Researcher: The target is a BlaI/MecI/CopY family transcriptional regulator from Parvularcula: MQSDPSETELRLLKVLWPEGRLSAREIHDAAAVDTGWSFSTTRKTLERMEAKGLIAAEPLHGIKTFVPLRSKLDVVGGLVTRFARNVLDLDGPLPAAAFTGSRLLDEGEAEELEQLLRDLSEGEGDA

The starting nanobody, numbered sequentially along its chain, is: DVQLVESGGGLVQPGGSLRLSCAASESIIRHFSIAWYRQGPGEQRELVAVISTTDYEKYADSVKGRFTISRDNAKNMVYLLMSNLRPEDTAVYYCNRLNGEPWGQGTQVTVSS

Structure prediction before any mutation:
Amino acid sequence: MQSDPSETELRLLKVLWPEGRLSAREIHDAAAVDTGWSFSTTRKTLERMEAKGLIAAEPLHGIKTFVPLRSKLDVVGGLVTRFARNVLDLDGPLPAAAFTGSRLLDEGEAEELEQLLRDLSEGEGDA
Amino acid sequence: DVQLVESGGGLVQPGGSLRLSCAASESIIRHFSIAWYRQGPGEQRELVAVISTTDYEKYADSVKGRFTISRDNAKNMVYLLMSNLRPEDTAVYYCNRLNGEPWGQGTQVTVSS
Repeated sequence: MQSDPSETELRLLKVLWPEGRLSAREIHDAAAVDTGWSFSTTRKTLERMEAKGLIAAEPLHGIKTFVPLRSKLDVVGGLVTRFARNVLDLDGPLPAAAFTGSRLLDEGEAEELEQLLRDLSEGEGDA
Repeated sequence: DVQLVESGGGLVQPGGSLRLSCAASESIIRHFSIAWYRQGPGEQRELVAVISTTDYEKYADSVKGRFTISRDNAKNMVYLLMSNLRPEDTAVYYCNRLNGEPWGQGTQVTVSS
């Protein structure tokens, strides 16, 4: 079963998704504005994320870089689905309108997420 | 649960090539990293290759340079091209979302003289 990111790990994914590839230092500098973390904390978090399959490490020009292995919609879709099902007891997927005002999801992404959630919901029903 | 179906396995001689296919029933494969795994007789399932949604590829050391993973989002397909096959590549091959469940039936690859 795929692991959800912790709140901490999600913060680093949000930094990584727009860029696609960043070094540990670059991730840290972007995230530290909001967190105040030491570089050691960022590195330990990246190690956990790699172990969980959220990111992969790849050397580029002699520098270790990281790329996401889980897309924004994959991660957000899983989190929202579990929340809707387990917390709100909803029978169906959340509509795109539920994401209005998001700074993470634009309008097109919200619509794409709604479709993904419908597709995943139909697949679950068949088990 | 996303169901992925493996195909393309068979019997091949050492040094030969084979292409495995991984298909989903829904147009969703573009949202996930997809991985090929294999399990030999009496062995644990092991990761063989991964392709991310941005086409980053990663391979187990035992197959680097011989196997190539690719994706075709328009066809909702992921492929594993296996070249220069060796007897130790004999296994049931599975595709799945990276670290996902459940597992399909897999496709048998047998490399034998």

Modeller: All structures and binding outcomes here are computed, with no affinity measurements behind them.

Researcher: The first mutant has S to R at position 27 in CDR1 and N to L at position 99 in CDR3. Binder S27 has no stable contact, while N99 hydrogen-bonds to the backbone of target Q2 and K52. What happens?

Modeller: The pair is predicted to be beneficial and becomes the current lead. R27 lies against target Q115 and L116 and forms salt bridges with E112 and D119, while binder L99 only grazes target K52. Binder E26 also loses its proximity to the like charges of target D119 and E122. With the swaps made together, neither can take the credit.

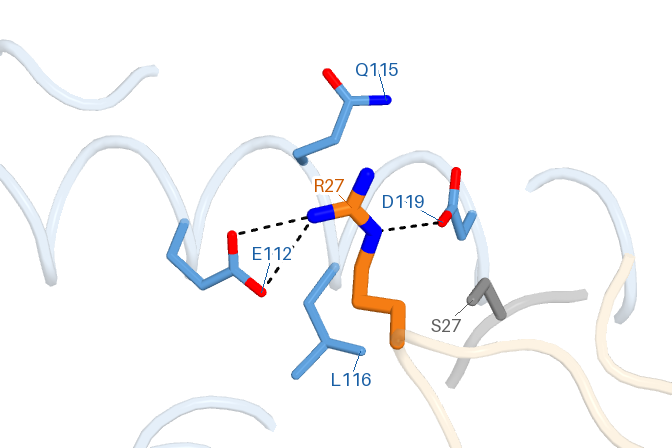
S to R at position 27, with the old side chain gray, the new one orange, and target E112, Q115, L116 and D119 blue. Here and below, any dashes link polar atoms that lie close in one sampled model; the text counts only contacts that most of the models share.

Researcher: Binder F32 in CDR1 rests against target D74, L116 and L120. What about F to L at position 32?

Modeller: That is predicted to be strongly deleterious. No reliable binding arrangement emerges, perhaps because leucine cannot replace the ring's broad packing surface.

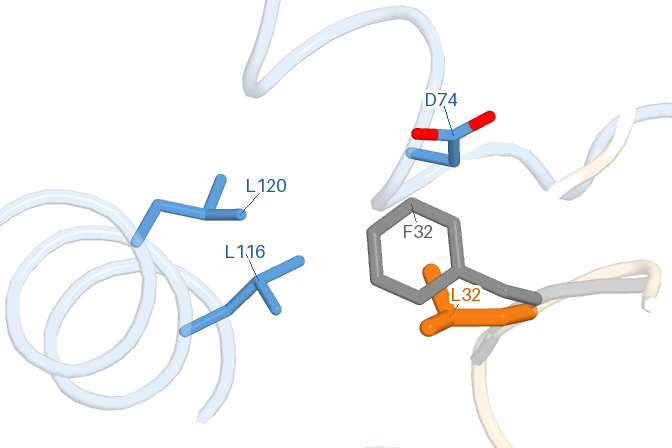
F to L at position 32, with target D74, L116 and L120.

Researcher: And F to I at position 32, replacing the same ring?

Modeller: It is a much poorer predicted binder, with no dependable placement. Hydrophobicity alone seems insufficient here.

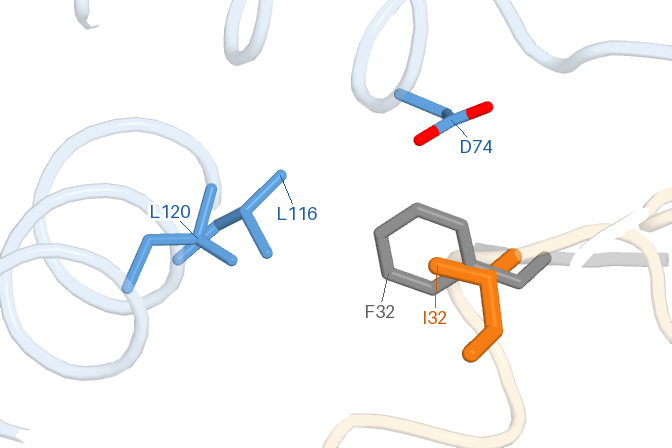
F to I at position 32, with target D74, L116 and L120.

Researcher: Binder S52 in CDR2 just brushes target P68. How does S to T at position 52 fare?

Modeller: This better predicted binder becomes the current lead. T52 packs against target L69, probably helped by its added methyl group. Binder Y56 also gains a hydrogen bond to target E58, and binder K58 reaches target A56.

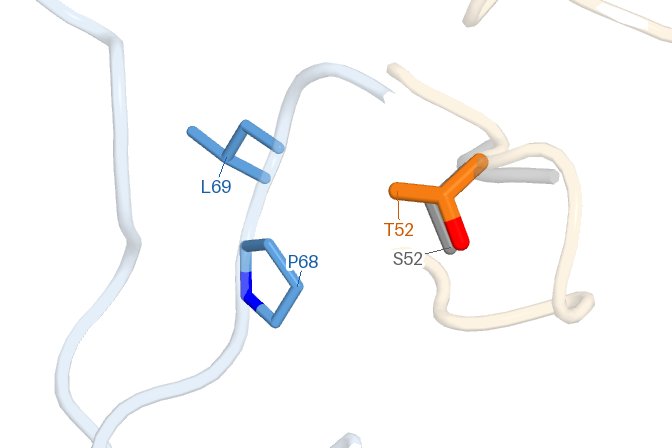
S to T at position 52, with target P68 and L69.

Researcher: Binder I28 in CDR1 now touches target L120. What does I to T at position 28 do?

Modeller: The swap is predicted to be strongly deleterious. T28 meets target L116 and D119 instead, binder V2 leaves target L120, and binder R27 loses target E112 and Q115. A smaller, polar residue may seat the loop less well on this leucine-bearing helix.

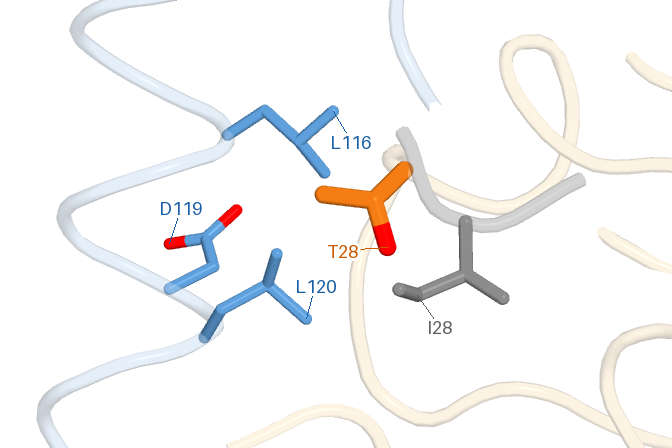
I to T at position 28, with target L116, D119 and L120.

Researcher: Consider R to L at position 27 with Y to N at position 56. Binder R27 pairs with target E112 and D119, while Y56 in CDR2 covers target A56, E58, V67 and L69.

Modeller: Together they give a much poorer predicted binder that cannot be placed reliably. Losing tyrosine's wide footprint could matter, but the effects are not separated.

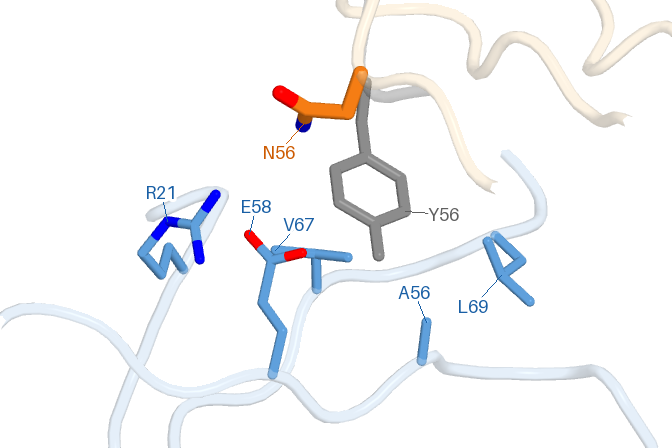
Y to N at position 56, overlaid on the earlier design's pose, with target A56, E58, V67 and L69.

Researcher: What about R to Y at position 27 alone, replacing the arginine that pairs with those acids?

Modeller: It is predicted to be deleterious. Y27 lies on target L116, D119 and L120, while binder V2 loses target L120 and binder H31 loses target L73. The bulky ring may disturb its neighbours' packing.

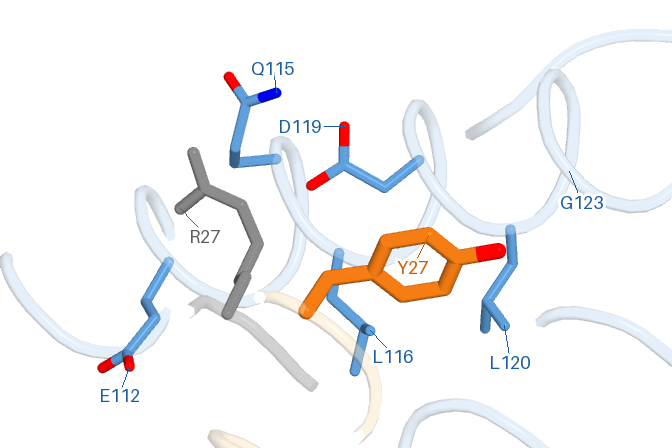
R to Y at position 27, with target E112, L116, D119 and L120.

Researcher: Binder L98 in CDR3 contacts target L69. How does V compare, in a swap of L to V at position 98?

Modeller: The mutant is a poorer predicted binder. V98 touches target R70 instead, and binder R27 loses target E112, Q115 and L116. Valine may be too short to preserve the fit.

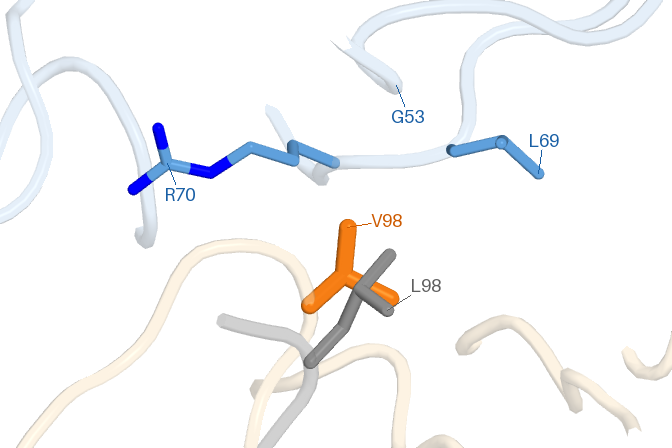
L to V at position 98, with target G53, L69 and R70.

Researcher: Binder T52 also sits against target L69. What follows from T to R at position 52?

Modeller: A strongly deleterious effect is predicted, and no convincing complex forms. A site that takes threonine may lack room for a long, charged side chain.

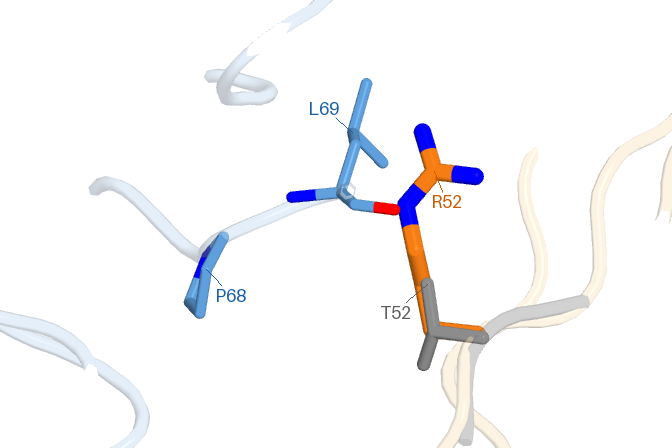
T to R at position 52, overlaid on the earlier design's pose, with target P68 and L69.

Researcher: Its CDR2 neighbour T53 only skims target S71. And T to R at position 53?

Modeller: That makes a much poorer predicted binder, with uncertain placement. Threonine's faint contact does not explain so large a loss, though arginine's bulk or charge might.

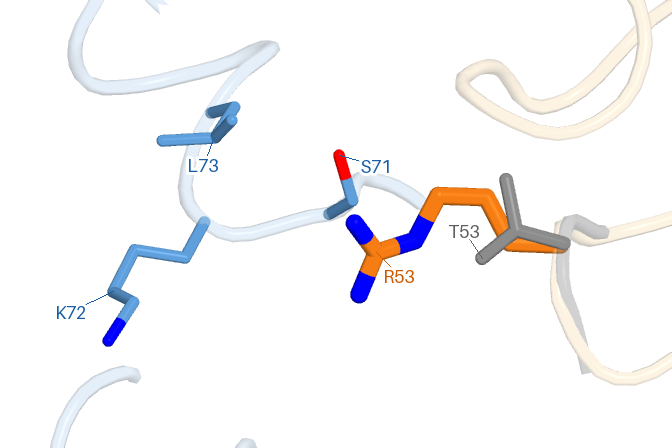
T to R at position 53, overlaid on the earlier design's pose, with target S71, K72 and L73.

Researcher: Back at binder L98, against target L69, what does L to Y at position 98 do?

Modeller: It is predicted to be beneficial and joins the current lead. Y98 keeps target L69, adds packing with G53 and R70, and hydrogen-bonds to the G53 backbone. A broad ring with a polar tip seems suited to these loops, which offer both packing surface and exposed backbone.

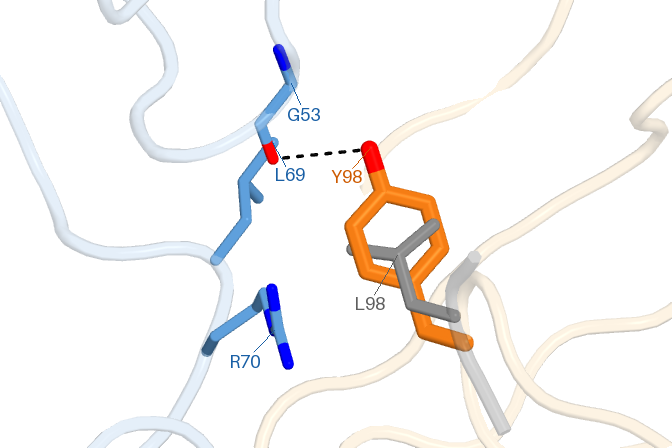
L to Y at position 98, with target G53, L69 and R70.

Researcher: Binder S33 in CDR1 hydrogen-bonds to the backbone of target L69. What about S to M at position 33?

Modeller: The result is a much poorer predicted binder with no trustworthy pose. Methionine lacks the hydroxyl for that bond and probably crowds the target loop.

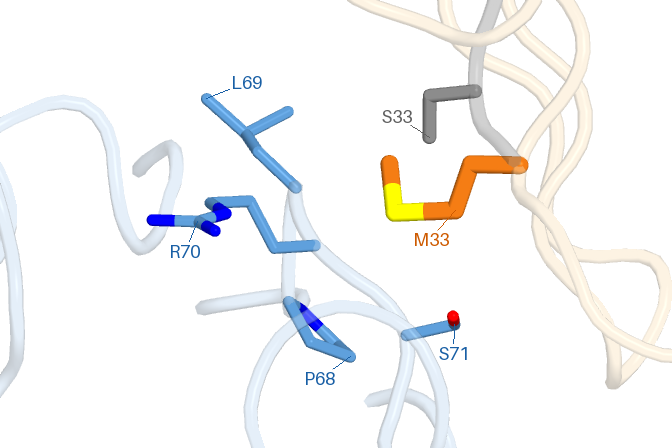
S to M at position 33, with target P68, L69, R70 and S71.

Researcher: Take S to E at position 33 with K to P at position 58, in CDR2. Binder S33 makes that backbone bond, and binder K58 now leans on target L69.

Modeller: The combination is predicted to be strongly deleterious. E33 touches target L69 and R70 and hydrogen-bonds to S71, but sits near the acidic D74. Binder P58 hardly reaches target L69. Charge repulsion, proline's backbone constraint or both could be responsible.

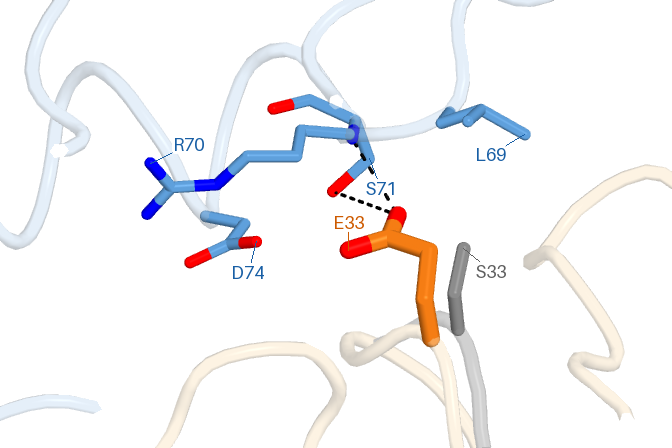
S to E at position 33, with target L69, R70, S71 and D74.

Researcher: Binder L99 now rests on target M1. How does L to P at position 99 fare?

Modeller: It yields a poorer predicted binder. P99 contacts target R70 instead, and binder R27 loses target E112, Q115 and L116. Proline may reshape CDR3 and shift how the nanobody sits.

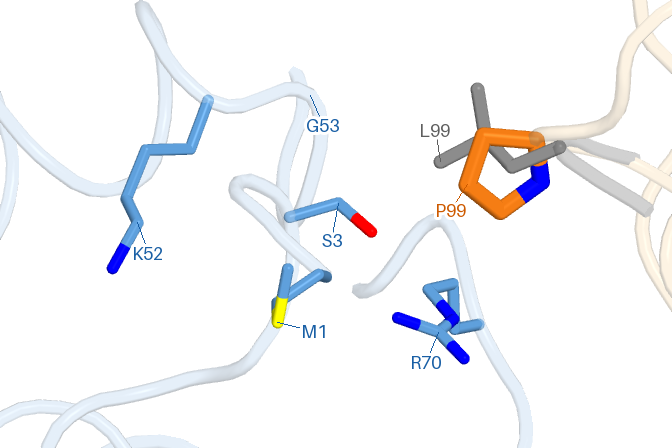
L to P at position 99, with target M1, K52, G53 and R70.

Researcher: Binder R27 pairs with target E112 and D119 and touches Q115 and L116. What happens with R to S at position 27?

Modeller: The swap is predicted to be neutral, and the current lead keeps arginine. S27 touches target D119, and binder H31 loses target L73. The salt bridges therefore look dispensable in this background. That hints that L99 mattered in the first mutant, but does not prove it.

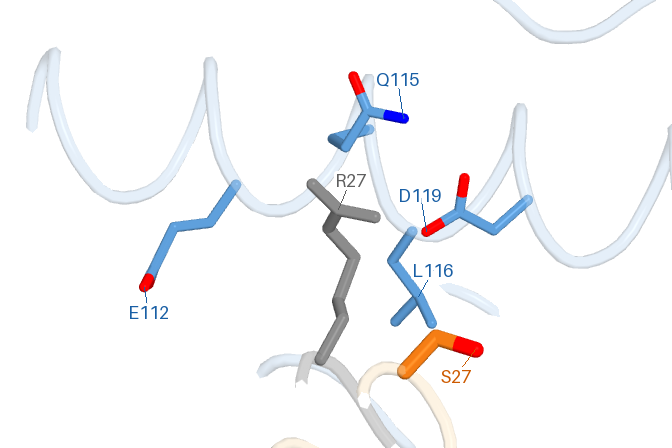
R to S at position 27, with target E112, Q115, L116 and D119.

Researcher: Binder F32 still meets target D74, L116 and L120. What about F to G at position 32?

Modeller: It is predicted to be deleterious. G32 makes no lasting contact, and binder H31 loses packing with target E112 and L116. Binder R97 gains a salt bridge to target D74, which may partly offset the missing ring.

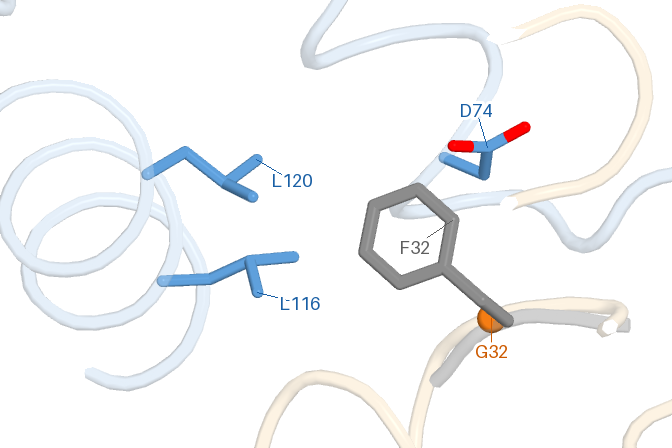
F to G at position 32, with target D74, L116 and L120.

Researcher: With the ring making those same contacts, how does F to L at position 32 fare in the current lead?

Modeller: It is a poorer predicted binder, by a smaller margin than in the earlier background. L32 retains target D74 and L116 but misses L120, and binder R27 loses its salt bridge to target E112. Leucine apparently covers only part of the ring's patch.

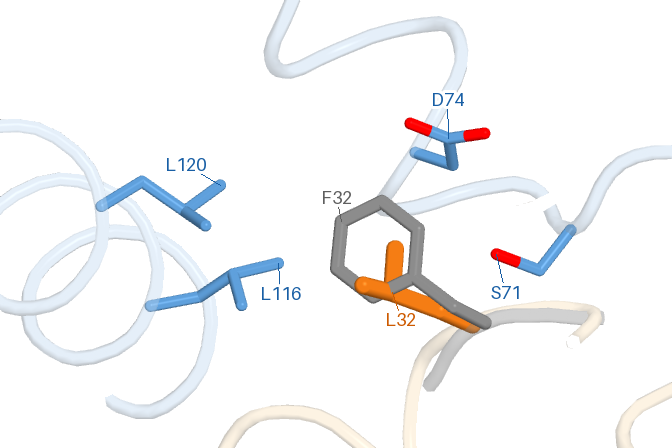
F to L at position 32, with target S71, D74, L116 and L120.

Researcher: Which design comes out best?

Modeller: It carries S to R at position 27, S to T at position 52, L to Y at position 98 and N to L at position 99. It is a far better predicted binder than the start, with a confidently modelled interface: DVQLVESGGGLVQPGGSLRLSCAASERIIRHFSIAWYRQGPGEQRELVAVITTTDYEKYADSVKGRFTISRDNAKNMVYLLMSNLRPEDTAVYYCNRYLGEPWGQGTQVTVSS

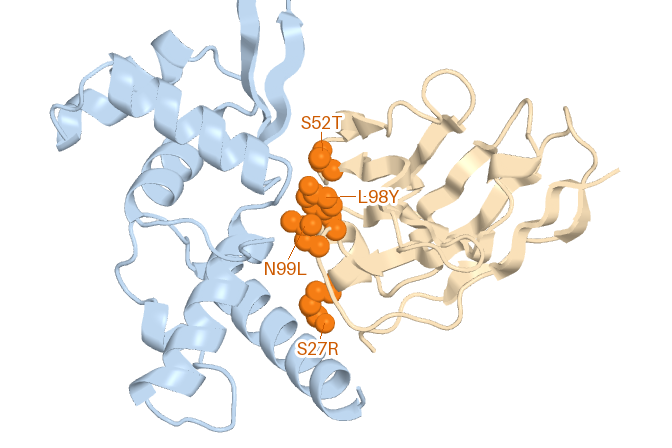
The final complex, with the target pale blue, the binder pale orange, and side chains that differ from the start as orange spheres.

Researcher: What does this target want from a binder?

Modeller: Against the target helix spanning E112 to L120, the predictions favor an aromatic ring at binder position 32 and a hydrophobic residue at 28. Binder R30 and H31 engage target E112, though neither is varied. Binder position 27 accepts arginine or serine, so even attractive salt bridges may add little.

Around target L69, they favor a small hydrogen-bonding serine at binder position 33, a compact threonine at 52 and a tyrosine at 98. Binder Y56 also makes broad contact there, although its contribution is never isolated.

They argue against removing the ring at binder position 32, and against tyrosine at 27, threonine at 28, long side chains at 33, arginine at 52 or 53, valine at 98 and proline at 99.